Designing a minibinder against proteasome assembly chaperone 3

The site on proteasome assembly chaperone 3 from Agaricomycetes posed a problem of mixed chemistry. Its strands displayed leucine and valine side chains, while the adjoining loops presented charges and exposed backbone. A binder had to cover the greasy surface without leaving those polar groups stripped of water and unpaired.

Target sequence: MSTMAKEIDGMTTEVSIQQFADSILVLVTQVGKVGNLIQASLPATVPLLPIPPPDSAQPNAQRLPPVPTAIQLINLLGHAPSDHLRTLHNLYASQIASILWYLEADGPVSQRTRRNVVVGIALRKSESVVNSTGPSGIERNLFTAVMVMVEELWAKVQG

Starting binder, 63 residues: SEEIEEKAYKIAEKSSFKKGLKMIKEFIKKENGGSDDYDYFDDYVKEIKKLFIKLGIIKLLNN

This is the structural model for those sequences.
């Protein structure tokens, strides 16, 4: 298992990746726990959409691949402590899976079978009571930082 | 030790997560007397770590 940790907004965030024959396990934790375990799958018959070209006005803007609308999420173990966190955990699982599927498809040797991505998420409870809709600025910053960590860690696993 | 962990990583890469998860769910159920009523948060972290060890160590038994 490969692991990376960063301080994000004063909290240690740890990301780990372990490959299996049938799946890729990704753990995202701020509390040293596996947390809510969610499986993301995409039918093998569903192609990945092309990533849009960079906006020439913002050439180095952060880019996340699109999340396929046909993605299927299954809760394997645990649960989110609130509906807000459940939505956030599902966004993490969906986006992490999309990143890894695009990275695998773009590799030097294509796989015959798209692997399921299993994501374990344990985030520290945040001050979210004032947010009436969607994620807060802090939650968006963390989400973005974690996606960068996943990409960096996957590149390390390939090396 | 680090050598055991590295072998566990290689074994895990060739192993089924789905089968391992089934094994761990059955183990938890057995320890709870067939009940699904767990304090699962810390127990599941512990059992997922054991899953990695079990998949690797089962194939490296008696080191």

All structures and outcomes here were computed rather than measured, so experiments could tell a different story about binding.

In the starting model, the binder's first helix lay against target M1, Q18 and Q19, and its second put F17 against target F20, L25 and V118. A loop then ran past target K33 and G35 into the third helix, where F52 met target F20 and its neighbors. Each round modified the best design so far, called the parent sequence. Residues belong to the binder unless marked as the target's.

1. S15T+Y38F+Y40E ranked about the same as the starting design. T15 kept the backbone hydrogen bond to target A21, and positions 38 and 40 had no stable partner before or after. The binder shifted, bringing L55 against target M1 and L27 but breaking the salt bridge from D42 to target K33. The changes were not kept.

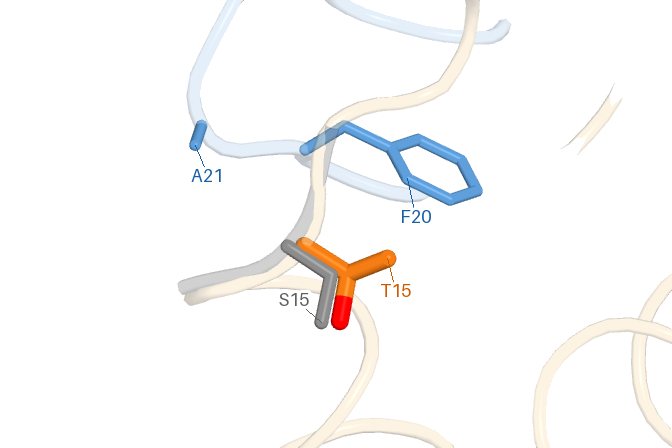
S15T beside target F20 and A21, with the old side chain gray, the new one orange and target residues blue. These views use one predicted model apiece and draw its polar contacts as dashes; the text counts only contacts that most of the models share.

2. F17W+Y40V+D42V improved the modelled interface and became the parent sequence. W17 retained the phenylalanine's contacts with target F20, L25 and V118 and the backbone hydrogen bond to target D22, while reaching target S23, L37 and L76 as well. Both valines only grazed target K33, and the salt bridge was gone. The larger indole plausibly covered the hydrophobic strands more fully, although its contribution was not separated from that of the valines.

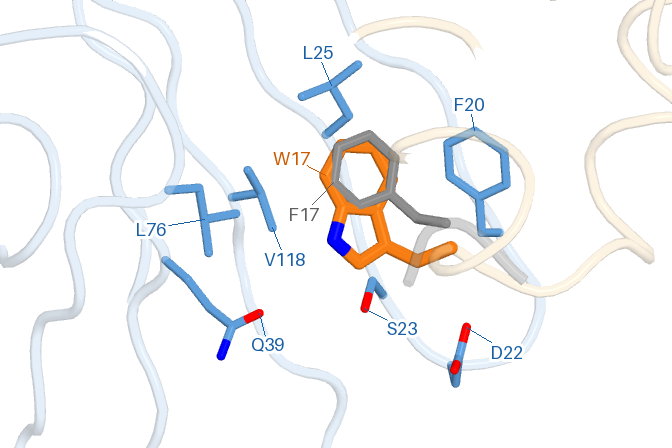
F17W among target F20, D22, S23, L25, Q39, L76 and V118.

3. E13T+W17L+K49N ranked far worse and was dropped. In the parent sequence, E13 rested against target Q19, W17 spanned the hydrophobic patch, and K49 touched target M1 and hydrogen-bonded to target T3. The variant could not be placed reliably. Leucine may have been too small to replace the indole, but any of the changes could have contributed.

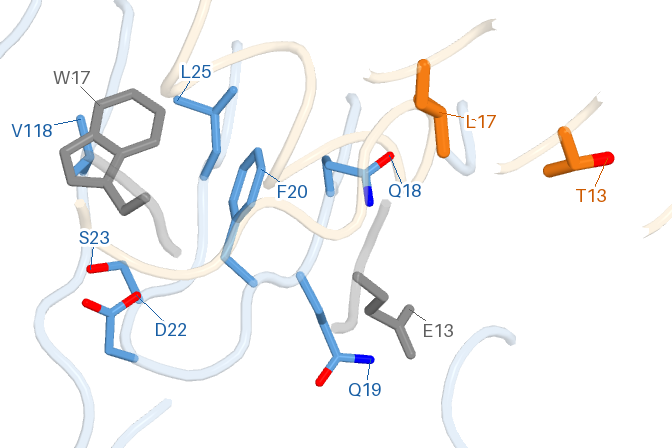
W17L and E13T overlaid on the parent pose, near target Q19, F20, L25 and V118.

4. W17K alone was expected to reduce affinity sharply, and tryptophan stayed. No dependable binding arrangement emerged. Lysine offered a flexible, charged chain where a broad ring had covered target L25, L37 and V118, so it probably both lost packing and incurred a cost for burying its charge.

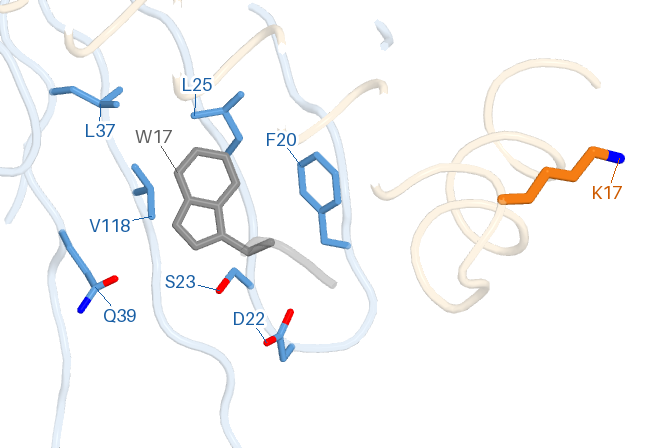
W17K superimposed on the parent pose, with target F20, L25, L37 and V118.

5. V42E was computed to be unfavorable and was discarded. Valine had only brushed target G32 and K33, yet with glutamate the binder's placement became uncertain. Those light contacts did not explain the result, especially as the original aspartate had paired with target K33. A nearby lysine was evidently no guarantee that an acid would help.

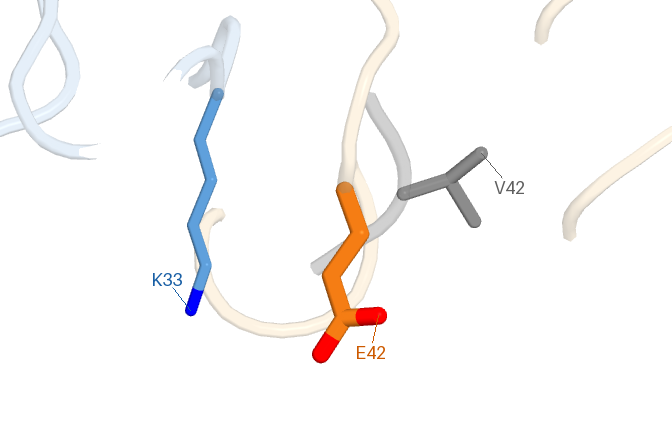
V42E next to target K33.

6. F52V left the ranking essentially unchanged, so the parent sequence stood. Valine still met target Q18 and F20 but no longer reached target M1 or L25. This position on the third helix apparently tolerated a smaller hydrophobic side chain.

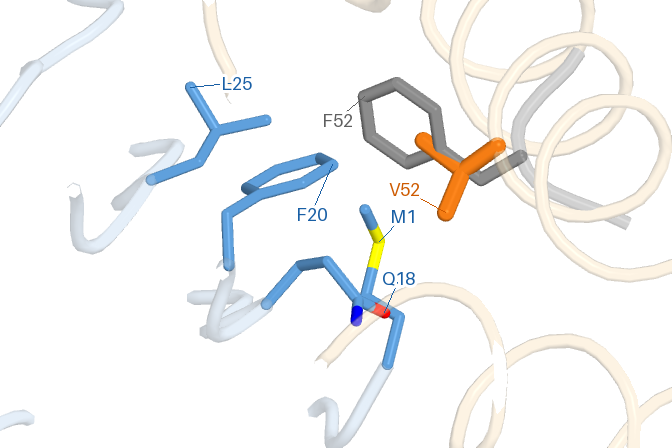
F52V facing target M1, Q18, F20 and L25.

7. With Y9H+S15M+L55I, the modelled interface deteriorated, and the changes were set aside. H9 added hydrogen bonds to target Q18 and the backbone of target M1, and M15 gained packing against target F20. However, I55 lost the leucine's glancing contact with target F20, while Y38 left target G78 and F52 left target L25. The new contacts may not have repaid those losses, but no single change could be blamed.

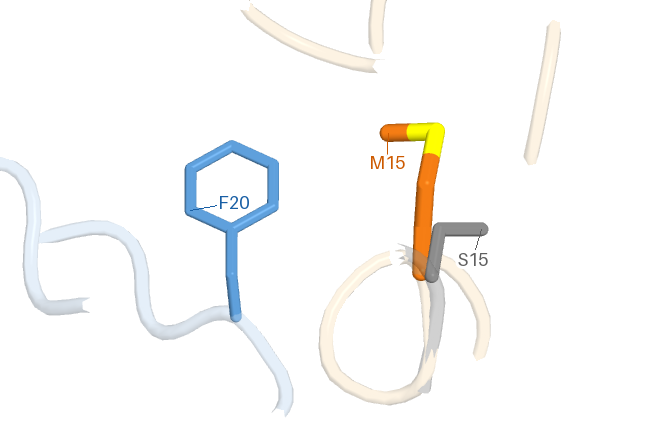
S15M alongside target F20.

8. S15Y+W17F+F52M was expected to hurt greatly and was not retained. The prediction gave no trustworthy placement. Phenylalanine at 17 had supported an interface in the starting design, so its return was an incomplete explanation. Altering W17 and F52 together may have weakened their shared hold on target F20 and L25, or the bulky tyrosine may have interfered.

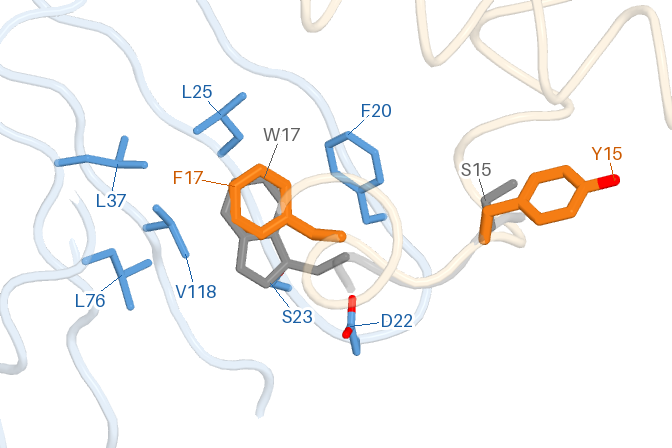
W17F and S15Y with target F20, D22, L25, L37, L76 and V118.

9. D43I ranked far better and was carried forward in the new parent sequence. Aspartate had skimmed target G32 and K33, whereas I43 formed a backbone-to-backbone hydrogen bond with target V34. Nearby, Y38 exchanged its packing on target G35 and G78 for a main-chain bond to the latter, and L21 gained contact with target L77. Since the new bond at 43 did not involve the side chain, the effect was probably indirect. Isoleucine is beta-branched and favors an extended backbone, and removing a charge may also have let the loop settle closer.

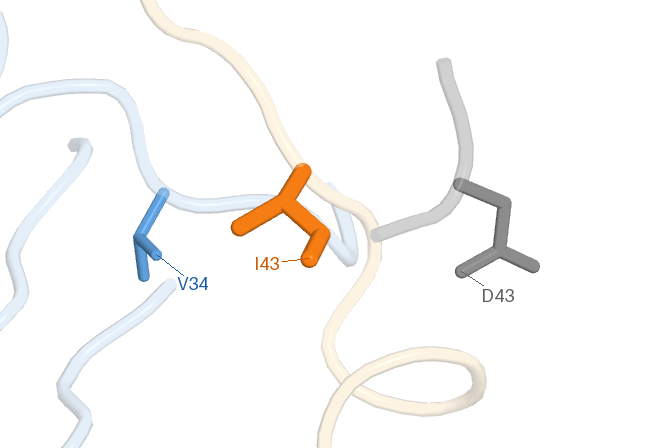
D43I beside target V34, with the earlier binder overlaid on the new pose.

10. Y9L was computed to be roughly neutral and was not adopted. Leucine preserved both the packing against target M1 and the backbone hydrogen bond to target Q18, suggesting that the aromatic ring was dispensable. The links from K49 to target T3 and from F52 to target M1 disappeared at no evident cost.

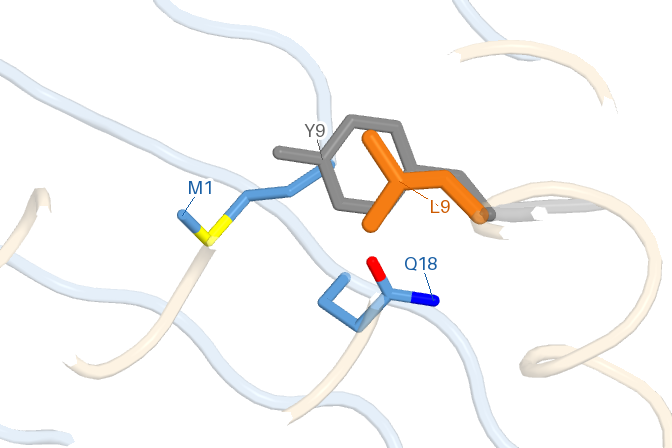
Y9L near target M1 and Q18.

11. K25E+F41V+V42R was expected to reduce affinity, leaving the parent sequence in place. E25 still leaned on target L77. F41 had nestled among target V34, G35, N36, L77 and G78, but valine made only faint contact with target V34 and G35. R42 lost the packing against target K33, perhaps through charge repulsion. Losing the ring seemed a likely cause, though it was never tested alone.

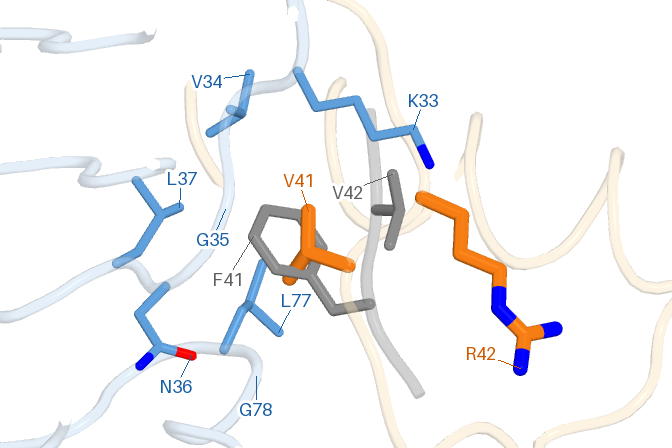
F41V and V42R with target K33, V34, G35, N36, L77 and G78.

12. K59Y made no appreciable difference to the ranking and was not kept. Neither side chain, near the end of the third helix, made persistent contact with the target.

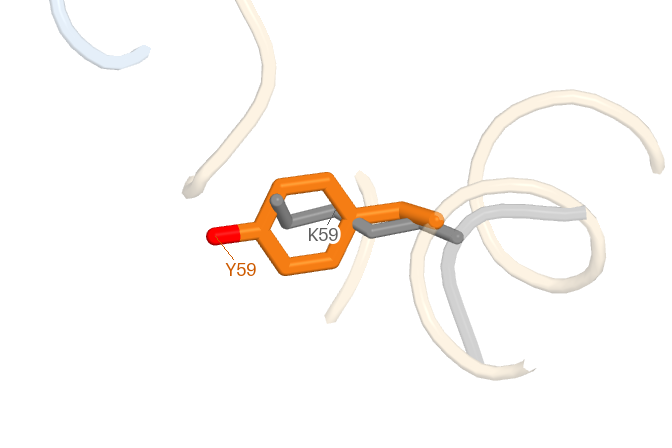
K59Y, with no target residue close enough to be drawn.

13. Y9L+S15A+S16T ranked level with the parent sequence, which was retained. L9 still covered target M1, though its backbone bond to target Q18 was absent. A15 kept the main-chain bond to target A21, and T16, like serine, only grazed target F20 and D22. This edge of the interface seemed to accept modest changes.

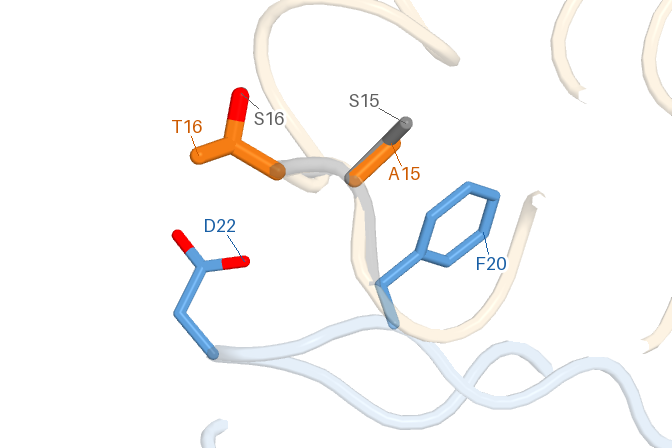
S15A and S16T beside target F20 and D22.

14. V45S ranked worse, and valine remained. Serine preserved the backbone bond to target G32 and added hydrogen bonds to target E14 and the backbone of target G32, while K49 gained a salt bridge to target E14. What vanished was the packing against target L27. Polar groups must give up water to pair with each other, so the new bonds probably returned less than the hydrophobic contact had provided.

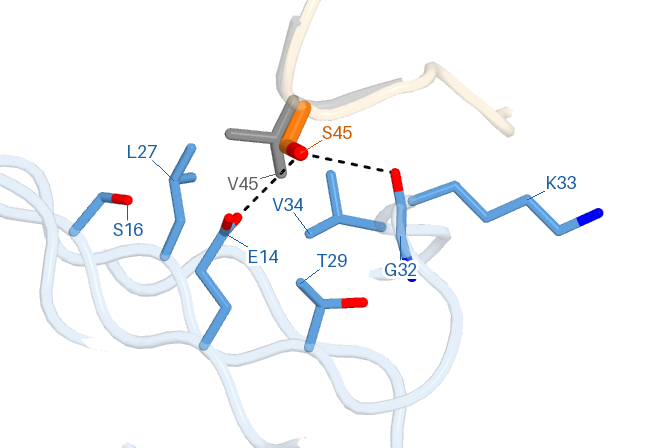
V45S among target E14, L27, T29, G32, K33 and V34.

15. Y9L+S35D+Y38F was expected neither to help nor to hurt, and was not carried forward. L9 now touched target M1 and Q18 only lightly, and position 35 remained without a stable partner. F38 lost the tyrosine's packing against target L77 but held the backbone bond to target G78, which may have been the more useful interaction.

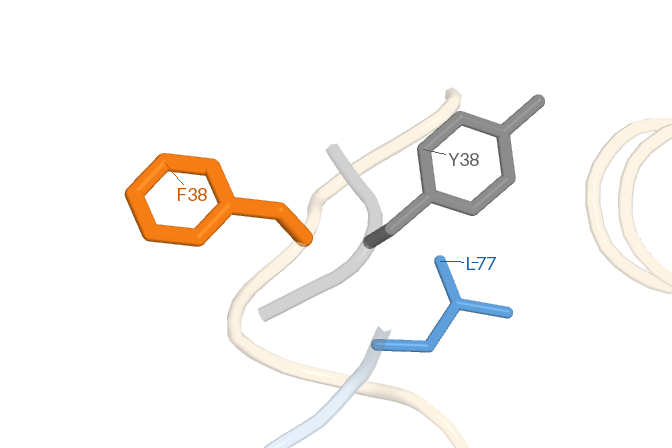
Y38F next to target L77.

16. S16T by itself was computed to be neutral, so serine stayed. Both residues made only marginal contact with target F20 and D22, and the extra methyl group apparently found little to pack against.

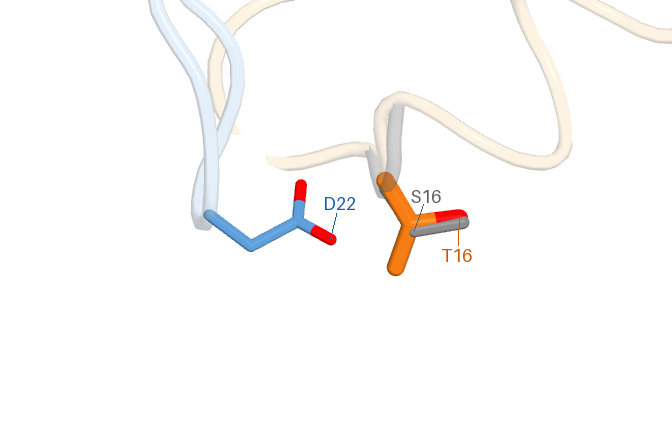
S16T near target D22.

17. S15A alone ranked about the same and did not replace the parent sequence. The hydrogen bond to target A21 ran between backbones and survived removal of the hydroxyl, just as it had persisted with threonine and methionine.

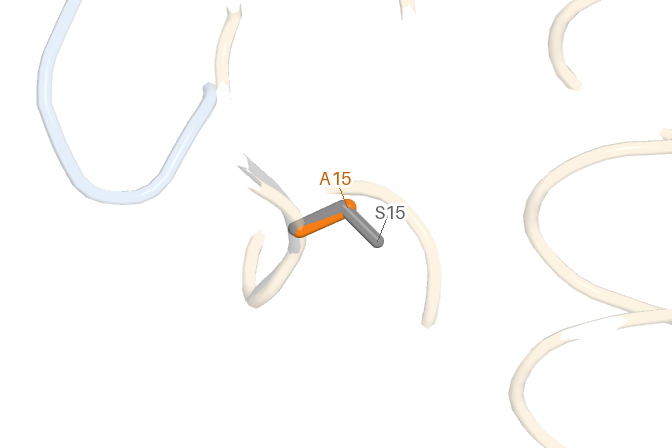
S15A, with no target residue within drawing distance.

18. I43K was computed to be strongly unfavorable, and isoleucine was retained. Where I43 had paired with the backbone of target V34, the variant yielded no reliable arrangement. Both charged residues tried here fared far worse than isoleucine, suggesting a need for hydrophobicity, beta-branching or both. Repulsion from target K33 may have added to lysine's penalty.

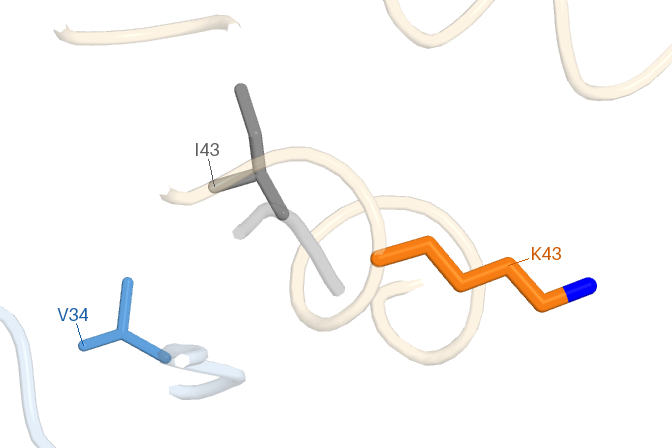
I43K overlaid on the parent pose, beside target V34.

19. Y44F left the modelled interface about as good as before and was not adopted. Either ring lay against target K33, so the tyrosine hydroxyl appeared to contribute little.

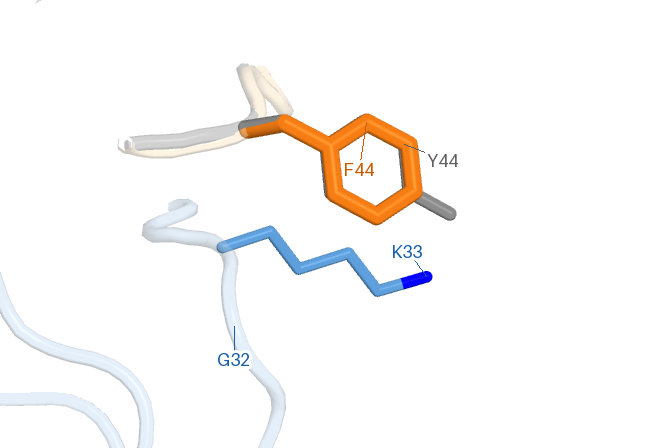
Y44F with target G32 and K33.

The best design was the one from round 9, carrying F17W+Y40V+D42V+D43I. It ranked far better than the start, and its interface was predicted with confidence.

Final sequence: SEEIEEKAYKIAEKSSWKKGLKMIKEFIKKENGGSDDYDVFVIYVKEIKKLFIKLGIIKLLNN

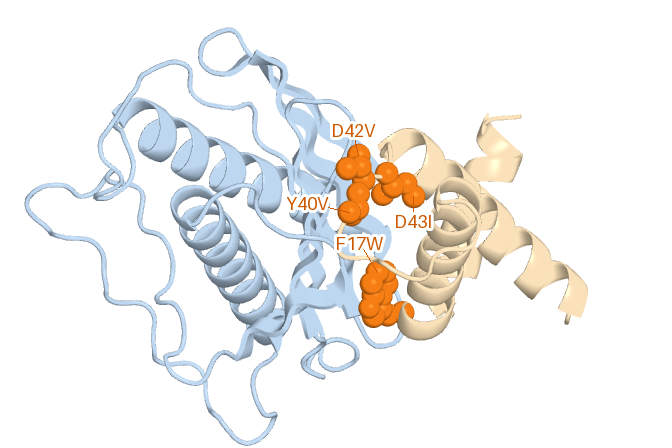
The whole final complex, with the target pale blue, the binder pale orange and side chains that differ from the start as orange spheres.

Overall, the predictions favored a broad hydrophobic anchor together with a loop paired to the target's backbone. Tryptophan at 17 supplied the anchor, covering target F20, L25, L37, L76 and V118. Isoleucine was preferred at 43, where the main chain bonded to target V34, flanked by similar bonds from position 38 to target G78 and from 45 to target G32. Valine at 45 provided nonpolar contact with target L27, and a ring at 41 appeared useful, although that evidence came from combined changes. There was more latitude elsewhere: leucine served at 9, valine at 52, phenylalanine at 38 and 44, and small residues at 15 and 16. The predictions argued against lysine at 17, either charge at 43, glutamate and possibly arginine at 42, and trading the hydrophobic packing at 45 for extra hydrogen bonds.